Biochemist: The target is a phage tail assembly chaperone from Emergencia timonensis, possibly just one domain of it. The binder is a minibinder of 63 residues. How does the starting design sit?
Target sequence: MDDKKKTDLTGLNTSAYEPEAQKKDAEYDLLTALLETAEFKNSEDAITEIDIKRNGRYMFTLHLHPISDADTRRIRKKATTYMPNPNNRKLPPVEKEFNSAKFNSLLIYTASTDEDRKKVWGNRQLMDKLDVTEPWETVDHLLLFGEKMDICDRIMESSGMGEDEESASPEEYVKN
Starting binder sequence: MYRPISLRQAIRLLRLMFPGRLIRAERRGNTNVLVLEDDDYVTVYIIRDGQEEVERYPRPRRR

Backbone model:
């Protein structure tokens, strides 16, 4: 059943103008597609699956959904400590310190599915053995530094935040 | 041993943490040094084998 692959055997250009009835059906089909688009990031199709392997040995699997800009702002705030404004205590507090390790751990925790949050990061027996009080603290105990950074990259890409550096300006003409 | 973080990866990680304009990005061996600027802060990001550091400095002339 591989013939269900998208096939451009429509050698005819469909330049026909849509009649009024077909236009209304096309507008309804667009609404359906837009609704499905709005639900995509919460669907199983948006889940990125990452296997953690070391020296060829399987360790465990993470399931990560896309994140929003609002998630990123919330996480940044949680990773920042503040102090009273030195010029006027009635002004908003100013930043004292930003904890990037905490930011990245919260990012991974937030992008994790509810099941992974409960069974991996928030596994109570594991947290007790690690002597940690918050599930996001488990991240640094389970992941190597490079694994953690690569997972953050994958979350960024699945969320549409990655840069496409592989699409260098094409040289459209051949240089002999 | 941690594997090296590329300059491109370091830039992506910094942009994830903070908005702003990247004003310096250089690699010295396995160390990446990046500087990012927004209206209120200059951010310095240093990431190398198994370590990262973020420093944020208020800009003196913003209102």
């Amino acid at each position: 059943m591989d013939d269900k692959k998208k096939t451009d055997l429509t050698g005819l250009n469909t330049s026909a103008y849509e009649p009024e009835a077909q236009k209304k059906d096309a507008e309804y089909d667009l609404l359906t597609a837009l609704l499905e688009t709005a639900e995509f990031k919460n669907s199983e199709d948006a889940i990125t699956e990452i296997d953690i392997k070391r020296n060829g040995r399987y360790m465990f699997t993470l399931h990560l959904h896309p994140i929003s800009d609002a998630d990123t702002r919330r996480i940044r705030k949680k990773a920042t400590t503040y102090m009273p404004n030195p010029n006027n205590r009635k002004l908003p507090p100013v930043e004292k310190e930003f904890n990037s390790a905490k930011f990245n751990s919260l990012l991974i925790y937030t992008a994790s599915t509810d099941e992974d949050r409960k069974k991996v990061w928030g596994n109570r027996q594991l947290m007790d053995k690690l002597d940690v009080t918050e599930p996001w603290e488990t991240v640094d105990h389970l992941l190597l530094f490079g694994e953690k950074m690569d997972i953050c990259d994958r979350i960024m890409e699945s969320s549409g935040m990655g840069e496409d550096e592989e699409s260098a300006s094409p040289e459209e003409y051949v240089k002999n | 041993m941690y594997r090296p973080i590329s300059l491109r990866q370091a830039i992506r990680l910094l942009r994830l943490m903070f908005p702003g304009r990247l004003i310096r990005a250089e690699r010295r061996g396995n160390t990446n040094v990046l500087v990012l600027e927004d209206d209120d802060y200059v951010t310095v990001y240093i990431i190398r084998d198994g370590q990262e550091e973020v420093e944020r400095y208020p800009r003196p002339r913003r209102r």

Structural biologist: Everything we say about structure or binding here comes from computational prediction, not from measurement. In the model, the binder's helix 1 lies along target helices. Its Leu13, Leu16 and Met17 face a greasy surface that includes the target's Phe103, Leu107, Met149 and Met156. Around that surface, binder Arg3 and Arg12 form salt bridges with the target's Asp150 and Asp153. On the strand side, binder Tyr41, Glu52, Val54 and Arg56 meet the target's Glu95, Phe98, Ser100 and Asn104.

Biochemist: Take strand 4 first. What does lysine in place of Glu52 do?

Structural biologist: Glu52 hydrogen-bonds to the target's Ser100 and Asn104 and lies against Ser100 and Phe145. The candidate is predicted to impair binding severely, and the parent sequence stays as it is. The model no longer places the binder reliably, so no new contacts can be read. Reversing the charge probably costs the hydrogen bonds.

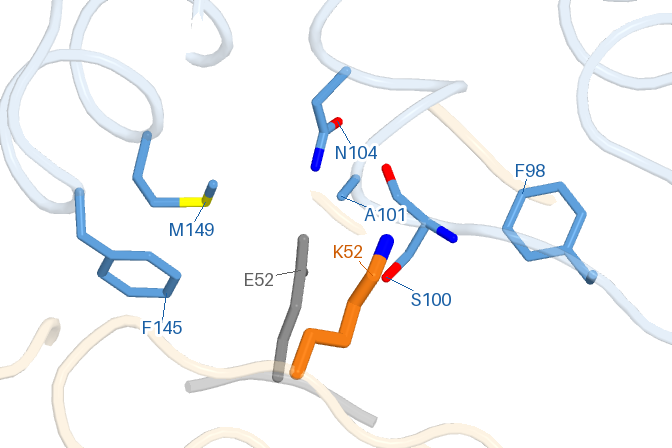
Glu52 to Lys on the binder, with the old side chain gray, the new one orange and target residues blue, including Ser100, Asn104 and Phe145; the variant is laid onto the earlier pose. Only one of the repeated predictions is pictured each time, with dashes for its possible hydrogen bonds; only those that persist from model to model count as bonds in the text.

Biochemist: Next, a pair: threonine in place of Arg3 and tryptophan in place of Phe18.

Structural biologist: Arg3, in the N-terminal loop, holds a salt bridge with the target's Asp150. Phe18, just after helix 1, rests on the target's Arg76 and Phe98. This candidate ranks far lower than the parent, which is kept. Trp18 still covers Arg76 and Phe98, while Thr3 finds no lasting partner. Losing a positive charge beside Asp150 may matter, but the pair cannot be separated.

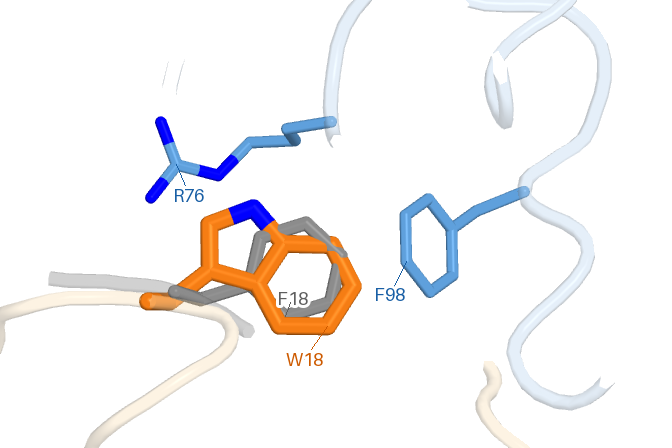
Phe18 to Trp on the binder, beside the target's Arg76 and Phe98.

Biochemist: And lysine in place of Arg3 together with phenylalanine in place of Arg56?

Structural biologist: Arg3 pairs with the target's Asp150, and Arg56, on strand 4, forms a salt bridge with the target's Glu95. The double substitution is expected to be a much weaker binder, so the parent sequence is unchanged. The predicted placement is too uncertain to show what replaces those contacts. Phe56 cannot offer Glu95 a charge, which is a plausible part of the loss, though Lys3 may share the blame.

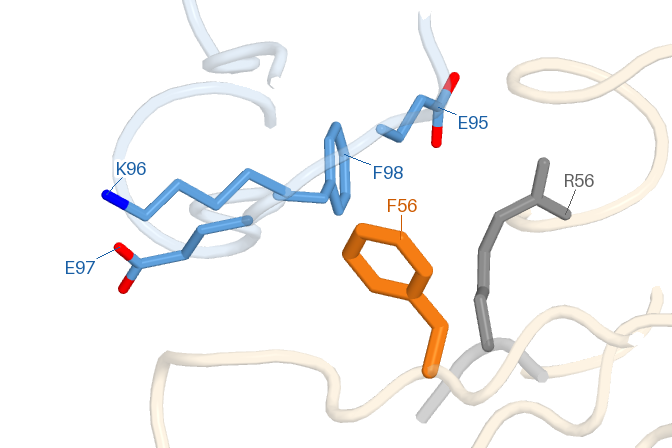
Arg56 to Phe on the binder, with the target's Glu95 and Phe98 among the residues drawn.

Biochemist: Now arginine in place of Tyr2, with isoleucine in place of Leu16.

Structural biologist: Tyr2 leans on the target's Phe145, and Leu16 sits among the target's Phe103, Leu107 and Met156. Binding is predicted to be about level with the parent, so neither substitution is adopted. Arg2 makes no lasting contact. Ile16 keeps Leu107 and Met156 but gives up Phe103. Isoleucine is still greasy, which may be why the pocket tolerates it.

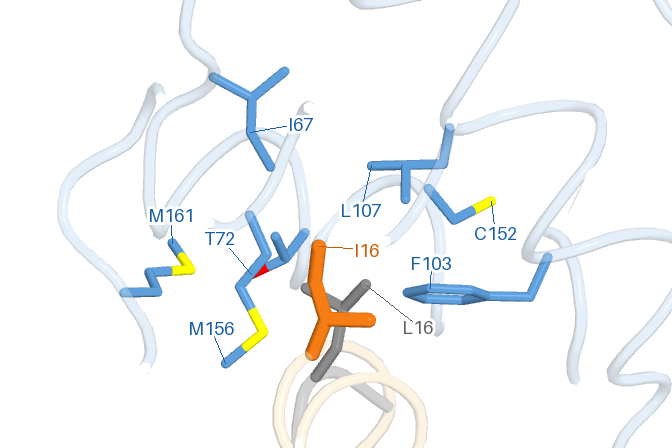
Leu16 to Ile on the binder, near the target's Phe103, Leu107 and Met156.

Biochemist: What about lysine in place of Gly50, in the loop between strands 3 and 4?

Structural biologist: Gly50 only grazes the target's Phe145. The candidate ranks about equal to the parent, which carries on unchanged. Lys50 also just grazes Phe145, so the added length and charge seem to find nothing new to hold.

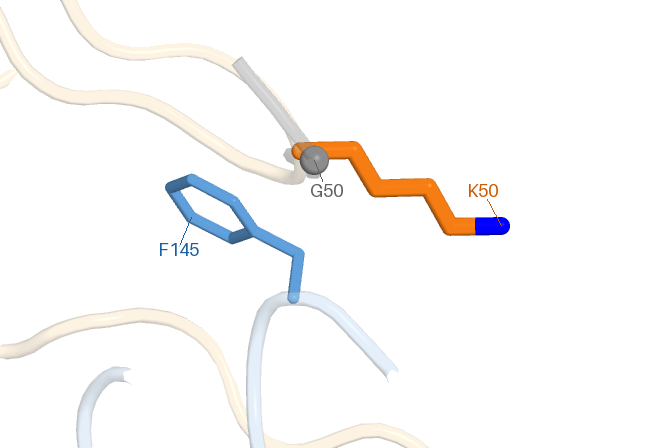
Gly50 to Lys on the binder, near the target's Phe145.

Biochemist: Another pair: tyrosine in place of Arg3 and tryptophan in place of Leu16.

Structural biologist: The old residues are the salt bridge to the target's Asp150 and the greasy contact with Phe103, Leu107 and Met156. Together the substitutions are predicted to impair binding, and the parent stands. Trp16 gains plenty: it reaches the target's Ile67, Thr72, Ser159 and Met161, keeps Phe103 and Met156, and its backbone hydrogen-bonds to Arg76. It loses Leu107, however, and Tyr3 has no stable partner. The missing charge at position 3 could outweigh the gains, but that is a guess.

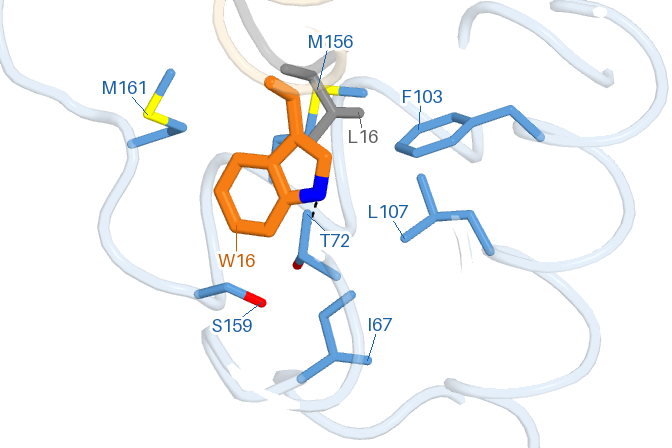
Leu16 to Trp on the binder, with the target's Phe103, Met156 and Met161 among the residues drawn.

Biochemist: On helix 1, methionine in place of Gln9?

Structural biologist: Gln9 hydrogen-bonds to the target's Asp150. The candidate is expected to be a stronger binder, so Met9 enters the parent sequence. The hydrogen bond goes, and Met9 instead lies against the target's Met149, Asp150 and Asp153, while binder Leu13 also reaches Cys152. A greasy side chain probably suits the neighborhood of Met149 better than a polar one.

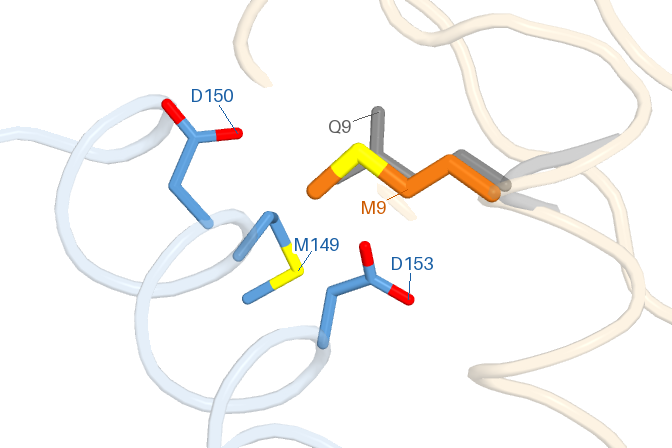
Gln9 to Met on the binder, near the target's Met149, Asp150 and Asp153.

Biochemist: With Met9 in place, try asparagine for Arg3 and lysine for Arg12.

Structural biologist: Arg3 still pairs with the target's Asp150. Arg12 has a salt bridge with Asp153, a side-chain hydrogen bond to that residue's backbone, and contacts with Met156 and Glu157. The candidate ranks lower, and the parent is retained. Lys12 keeps the salt bridge and Met156 but drops the rest, and Asn3 holds nothing for long. Both changes weaken the grip on acidic residues, a likely cause that cannot be assigned to either one.

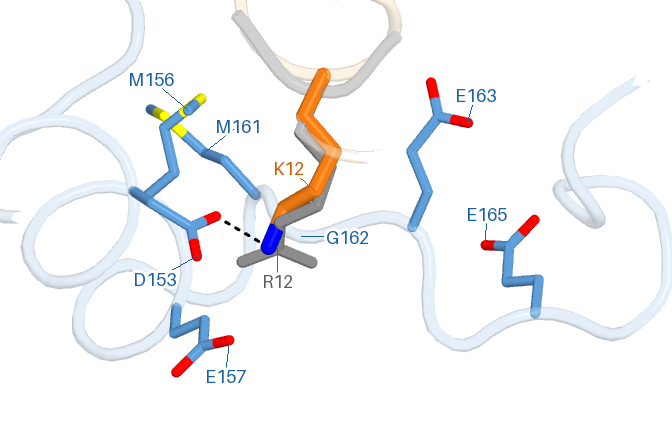
Arg12 to Lys on the binder, with the target's Asp153, Met156 and Glu157 among the residues drawn.

Biochemist: Then aspartate in place of Met1, plus tyrosine in place of Gln51.

Structural biologist: Met1 has no stable contact with the target, and Gln51, on strand 4, only brushes Phe145. The pair is predicted to improve binding, and both substitutions join the parent sequence. Asp1 now forms a backbone-to-backbone hydrogen bond with the target's Lys53. Nearby, binder Tyr2 meets Glu147 and the backbone of Arg3 hydrogen-bonds to Asp150. Tyr51 touches no more than Gln51 did. An acid near Lys53 is favorable by charge, but the pair alone doesn't show which change helps.

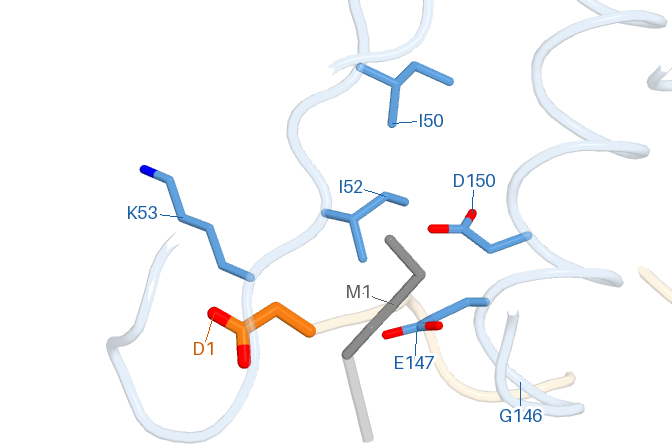
Met1 to Asp on the binder, with the target's Lys53, Gly146 and Glu147 among the residues drawn.

Biochemist: From this new parent, isoleucine in place of Tyr41?

Structural biologist: Tyr41, on strand 3, uses its side chain to hydrogen-bond to the backbone of the target's Glu95, and also lies against that residue. The candidate is expected to be a far weaker binder, so Tyr41 stays. The model loses its certainty about the complex. Isoleucine has no polar group with which to make that hydrogen bond, the likeliest reason.

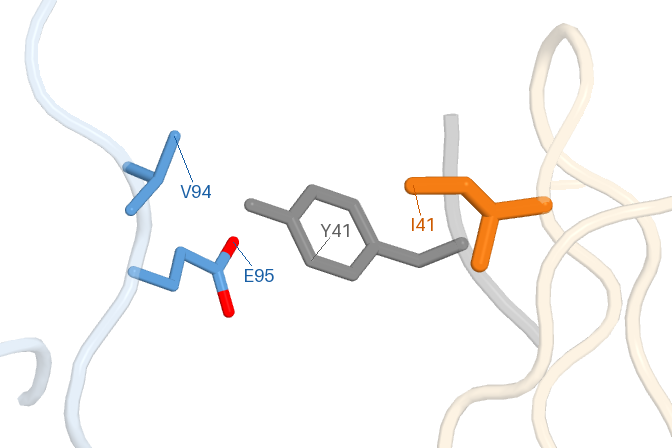
Tyr41 to Ile on the binder, near the target's Val94 and Glu95, with the variant laid onto the earlier pose.

Biochemist: Phenylalanine in place of Tyr51 removes a single hydroxyl. What follows?

Structural biologist: Tyr51 makes only glancing contact with the target's Phe145. Even so, the candidate ranks far lower, and the parent keeps Tyr51. The binder is no longer placed dependably, and the contacts don't explain why.

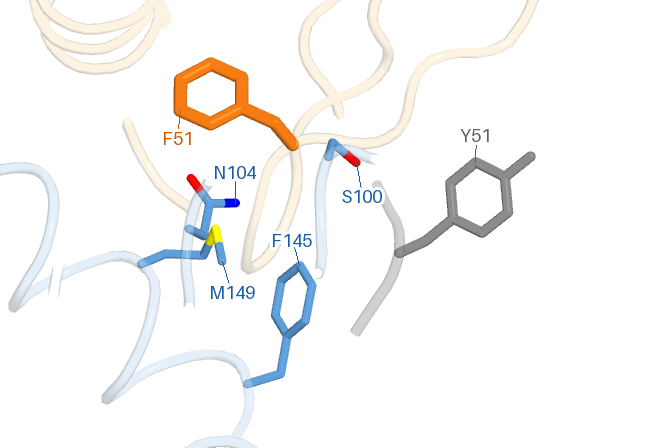
Tyr51 to Phe on the binder, with the target's Ser100, Asn104 and Phe145 among the residues drawn; the variant is laid onto the earlier pose.

Biochemist: Histidine in place of Arg12?

Structural biologist: In this parent, Arg12 bridges to both Asp153 and Glu157 of the target and rests on Met156. The substitution is predicted to impair binding badly, so Arg12 remains. No trustworthy arrangement emerges for His12. Histidine is shorter and mostly uncharged at neutral pH, so it probably serves two acids poorly.

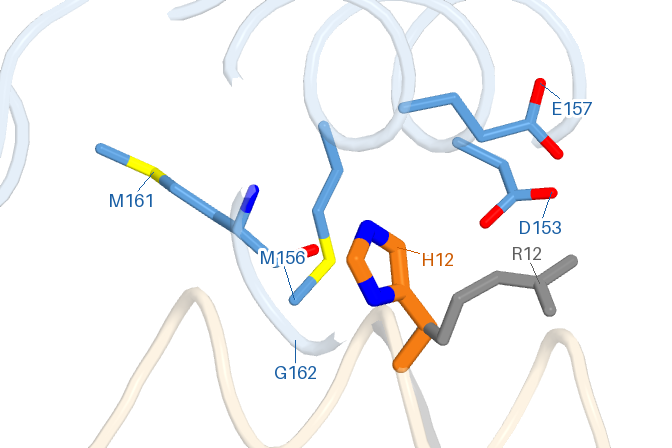
Arg12 to His on the binder, with the target's Asp153, Met156 and Glu157 among the residues drawn; the variant is laid onto the earlier pose.

Biochemist: Return to the N-terminus: lysine in place of Asp1.

Structural biologist: Asp1 shares the backbone hydrogen bond with the target's Lys53. The candidate is expected to be a weaker binder, and the parent keeps Asp1. Lys1 loses that bond, Tyr2 moves off Glu147 and Asp150, and Arg3 loses its backbone hydrogen bond to Asp150. Repulsion between two lysines is a reasonable explanation.

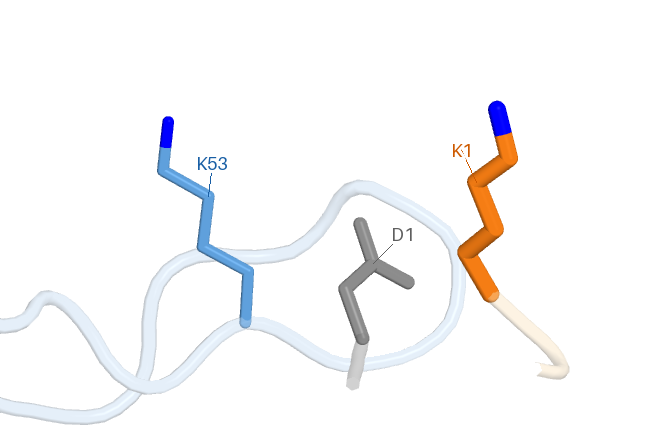
Asp1 to Lys on the binder, near the target's Lys53.

Biochemist: Histidine in place of Arg3, with tryptophan in place of Tyr51?

Structural biologist: Arg3 now bridges to the target's Asp150, Asp153 and Glu157, despite the like charge of Arg154 close by, and its backbone bonds to Asp150. Tyr51 still only skims Phe145. The pair ranks far lower, leaving the parent intact. The new interface can't be read with any confidence. Weaker positive charge at position 3 may contribute, but Trp51 could be responsible too.

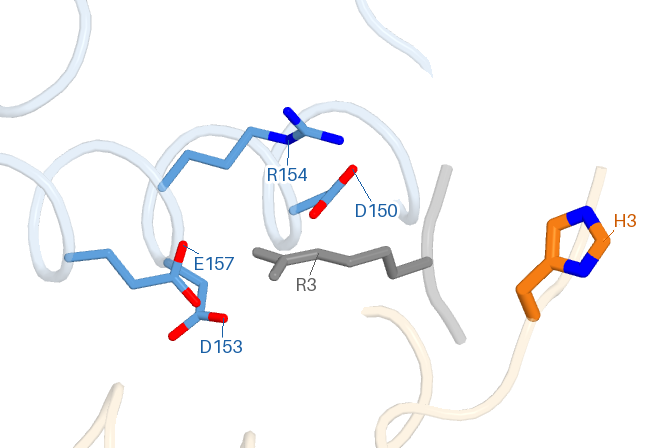
Arg3 to His on the binder, near the target's Asp150, Asp153, Arg154 and Glu157, with the variant laid onto the earlier pose.

Biochemist: Two gentle-looking changes: methionine in place of Leu13 and lysine in place of Arg56.

Structural biologist: Leu13 nestles against the target's Met149, Cys152 and Asp153, and Arg56 bridges to Glu95. Binding is predicted to be greatly impaired, so neither change is taken up. The pose becomes unreliable. Met13 stays greasy and Lys56 stays positive, so basic chemistry doesn't account for the size of the drop.

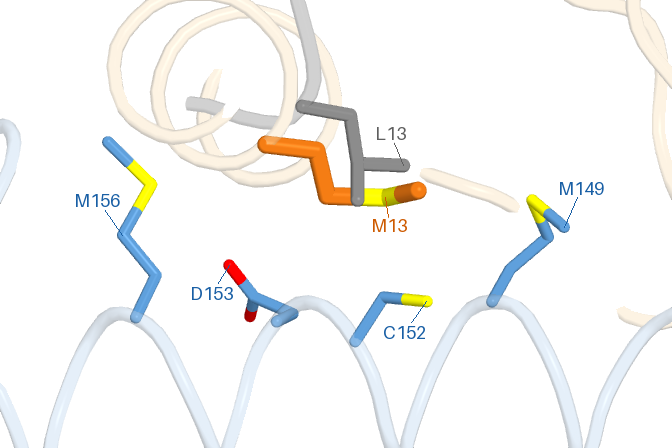
Leu13 to Met on the binder, near the target's Met149, Cys152, Asp153 and Met156, with the variant laid onto the earlier pose.

Biochemist: Valine in place of Arg48, on strand 3?

Structural biologist: Arg48 has only marginal contact with the target's Phe145. The candidate is expected to be a much weaker binder, and Arg48 is kept. The model can't settle on a placement, and so slight a contact doesn't explain the loss.

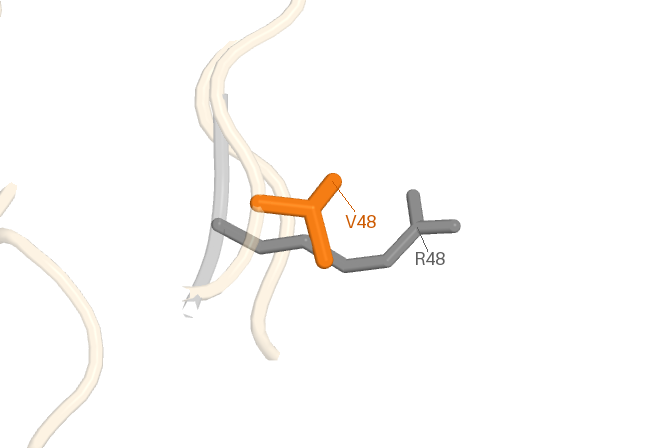
Arg48 to Val on the binder, laid onto the earlier pose, with no target residue close enough to be drawn.

Biochemist: Methionine in place of Phe18?

Structural biologist: Phe18 covers the target's Arg76 and Phe98. This candidate ranks far lower, and the parent holds on to Phe18. Its pose is too doubtful to yield contacts. Methionine is greasy but lacks the aromatic ring, which may be what Arg76 and Phe98 favor.

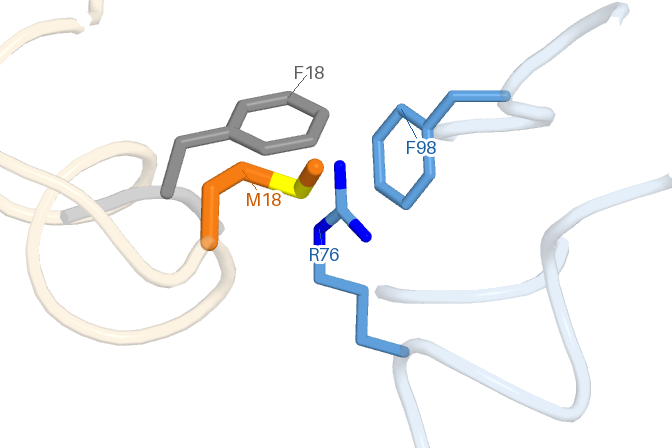
Phe18 to Met on the binder, near the target's Arg76 and Phe98.

Biochemist: And lysine in place of Arg12, this time alone?

Structural biologist: Arg12 bridges to the target's Asp153 and Glu157 and touches Met156. The single substitution is predicted to impair binding severely, so the parent is unchanged. Yet Lys12 keeps all three partners. Elsewhere, Met9 regains Met149, while Leu13 trades Cys152 and Asp153 for Met156. The contacts listed don't explain so large a drop; positive charge alone evidently isn't enough in the model.

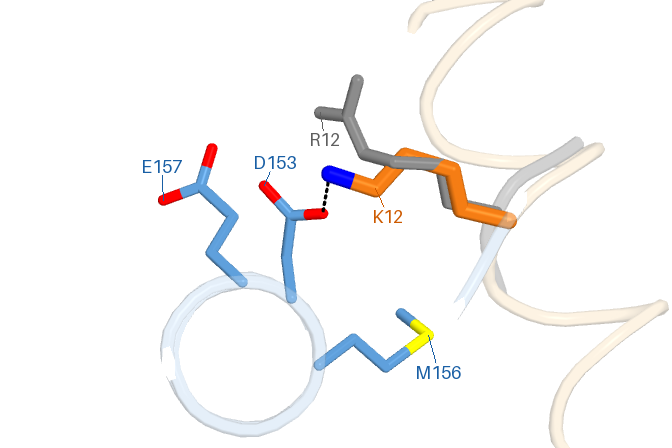
Arg12 to Lys on the binder, near the target's Asp153, Met156 and Glu157.

Biochemist: So which sequence comes out on top?

Structural biologist: The parent carrying Asp1, Met9 and Tyr51 ranks highest, and it is expected to be a far stronger binder than the starting design. Whether it binds in reality is unknown.
Final binder sequence: DYRPISLRMAIRLLRLMFPGRLIRAERRGNTNVLVLEDDDYVTVYIIRDGYEEVERYPRPRRR

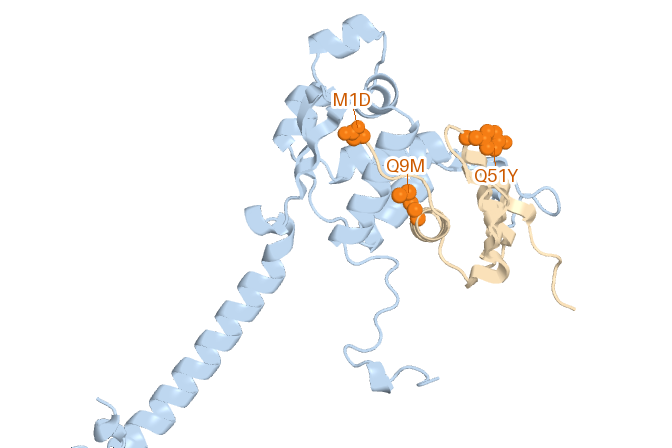
The whole final complex, with the target pale blue, the binder pale orange and the side chains that differ from the start shown as orange spheres.

Biochemist: What does this target want from a binder?

Structural biologist: The predictions favor a greasy helix face with positive charge beside it. Leu13 and Leu16 fill the groove near Met149, Leu107 and Met156; isoleucine at 16 looks tolerable. Methionine at position 9 beats glutamine. Arginine at 12 faces Asp153 and Glu157, and neither lysine nor histidine replaces it well. Arginine at 3 also looks valuable, since every candidate without it ranks lower, though each carried a second change.

On the other side, keep an aromatic ring at 18 over Arg76 and Phe98; phenylalanine is the safe choice, as tryptophan was only tried alongside a change at 3. Keep tyrosine at 41 for the backbone of Glu95, and an acid at 52 for Ser100 and Asn104. Arginine at 56 suits Glu95, though its replacements were never tested alone. At the N-terminus, aspartate near Lys53 is favored over lysine.

Avoid reversing charge at 52 or placing lysine at 1. Don't assume that more contacts mean stronger binding, or that residues with few contacts are free to change: Arg48 and Tyr51 hardly touch the target, yet the predictions favor keeping both.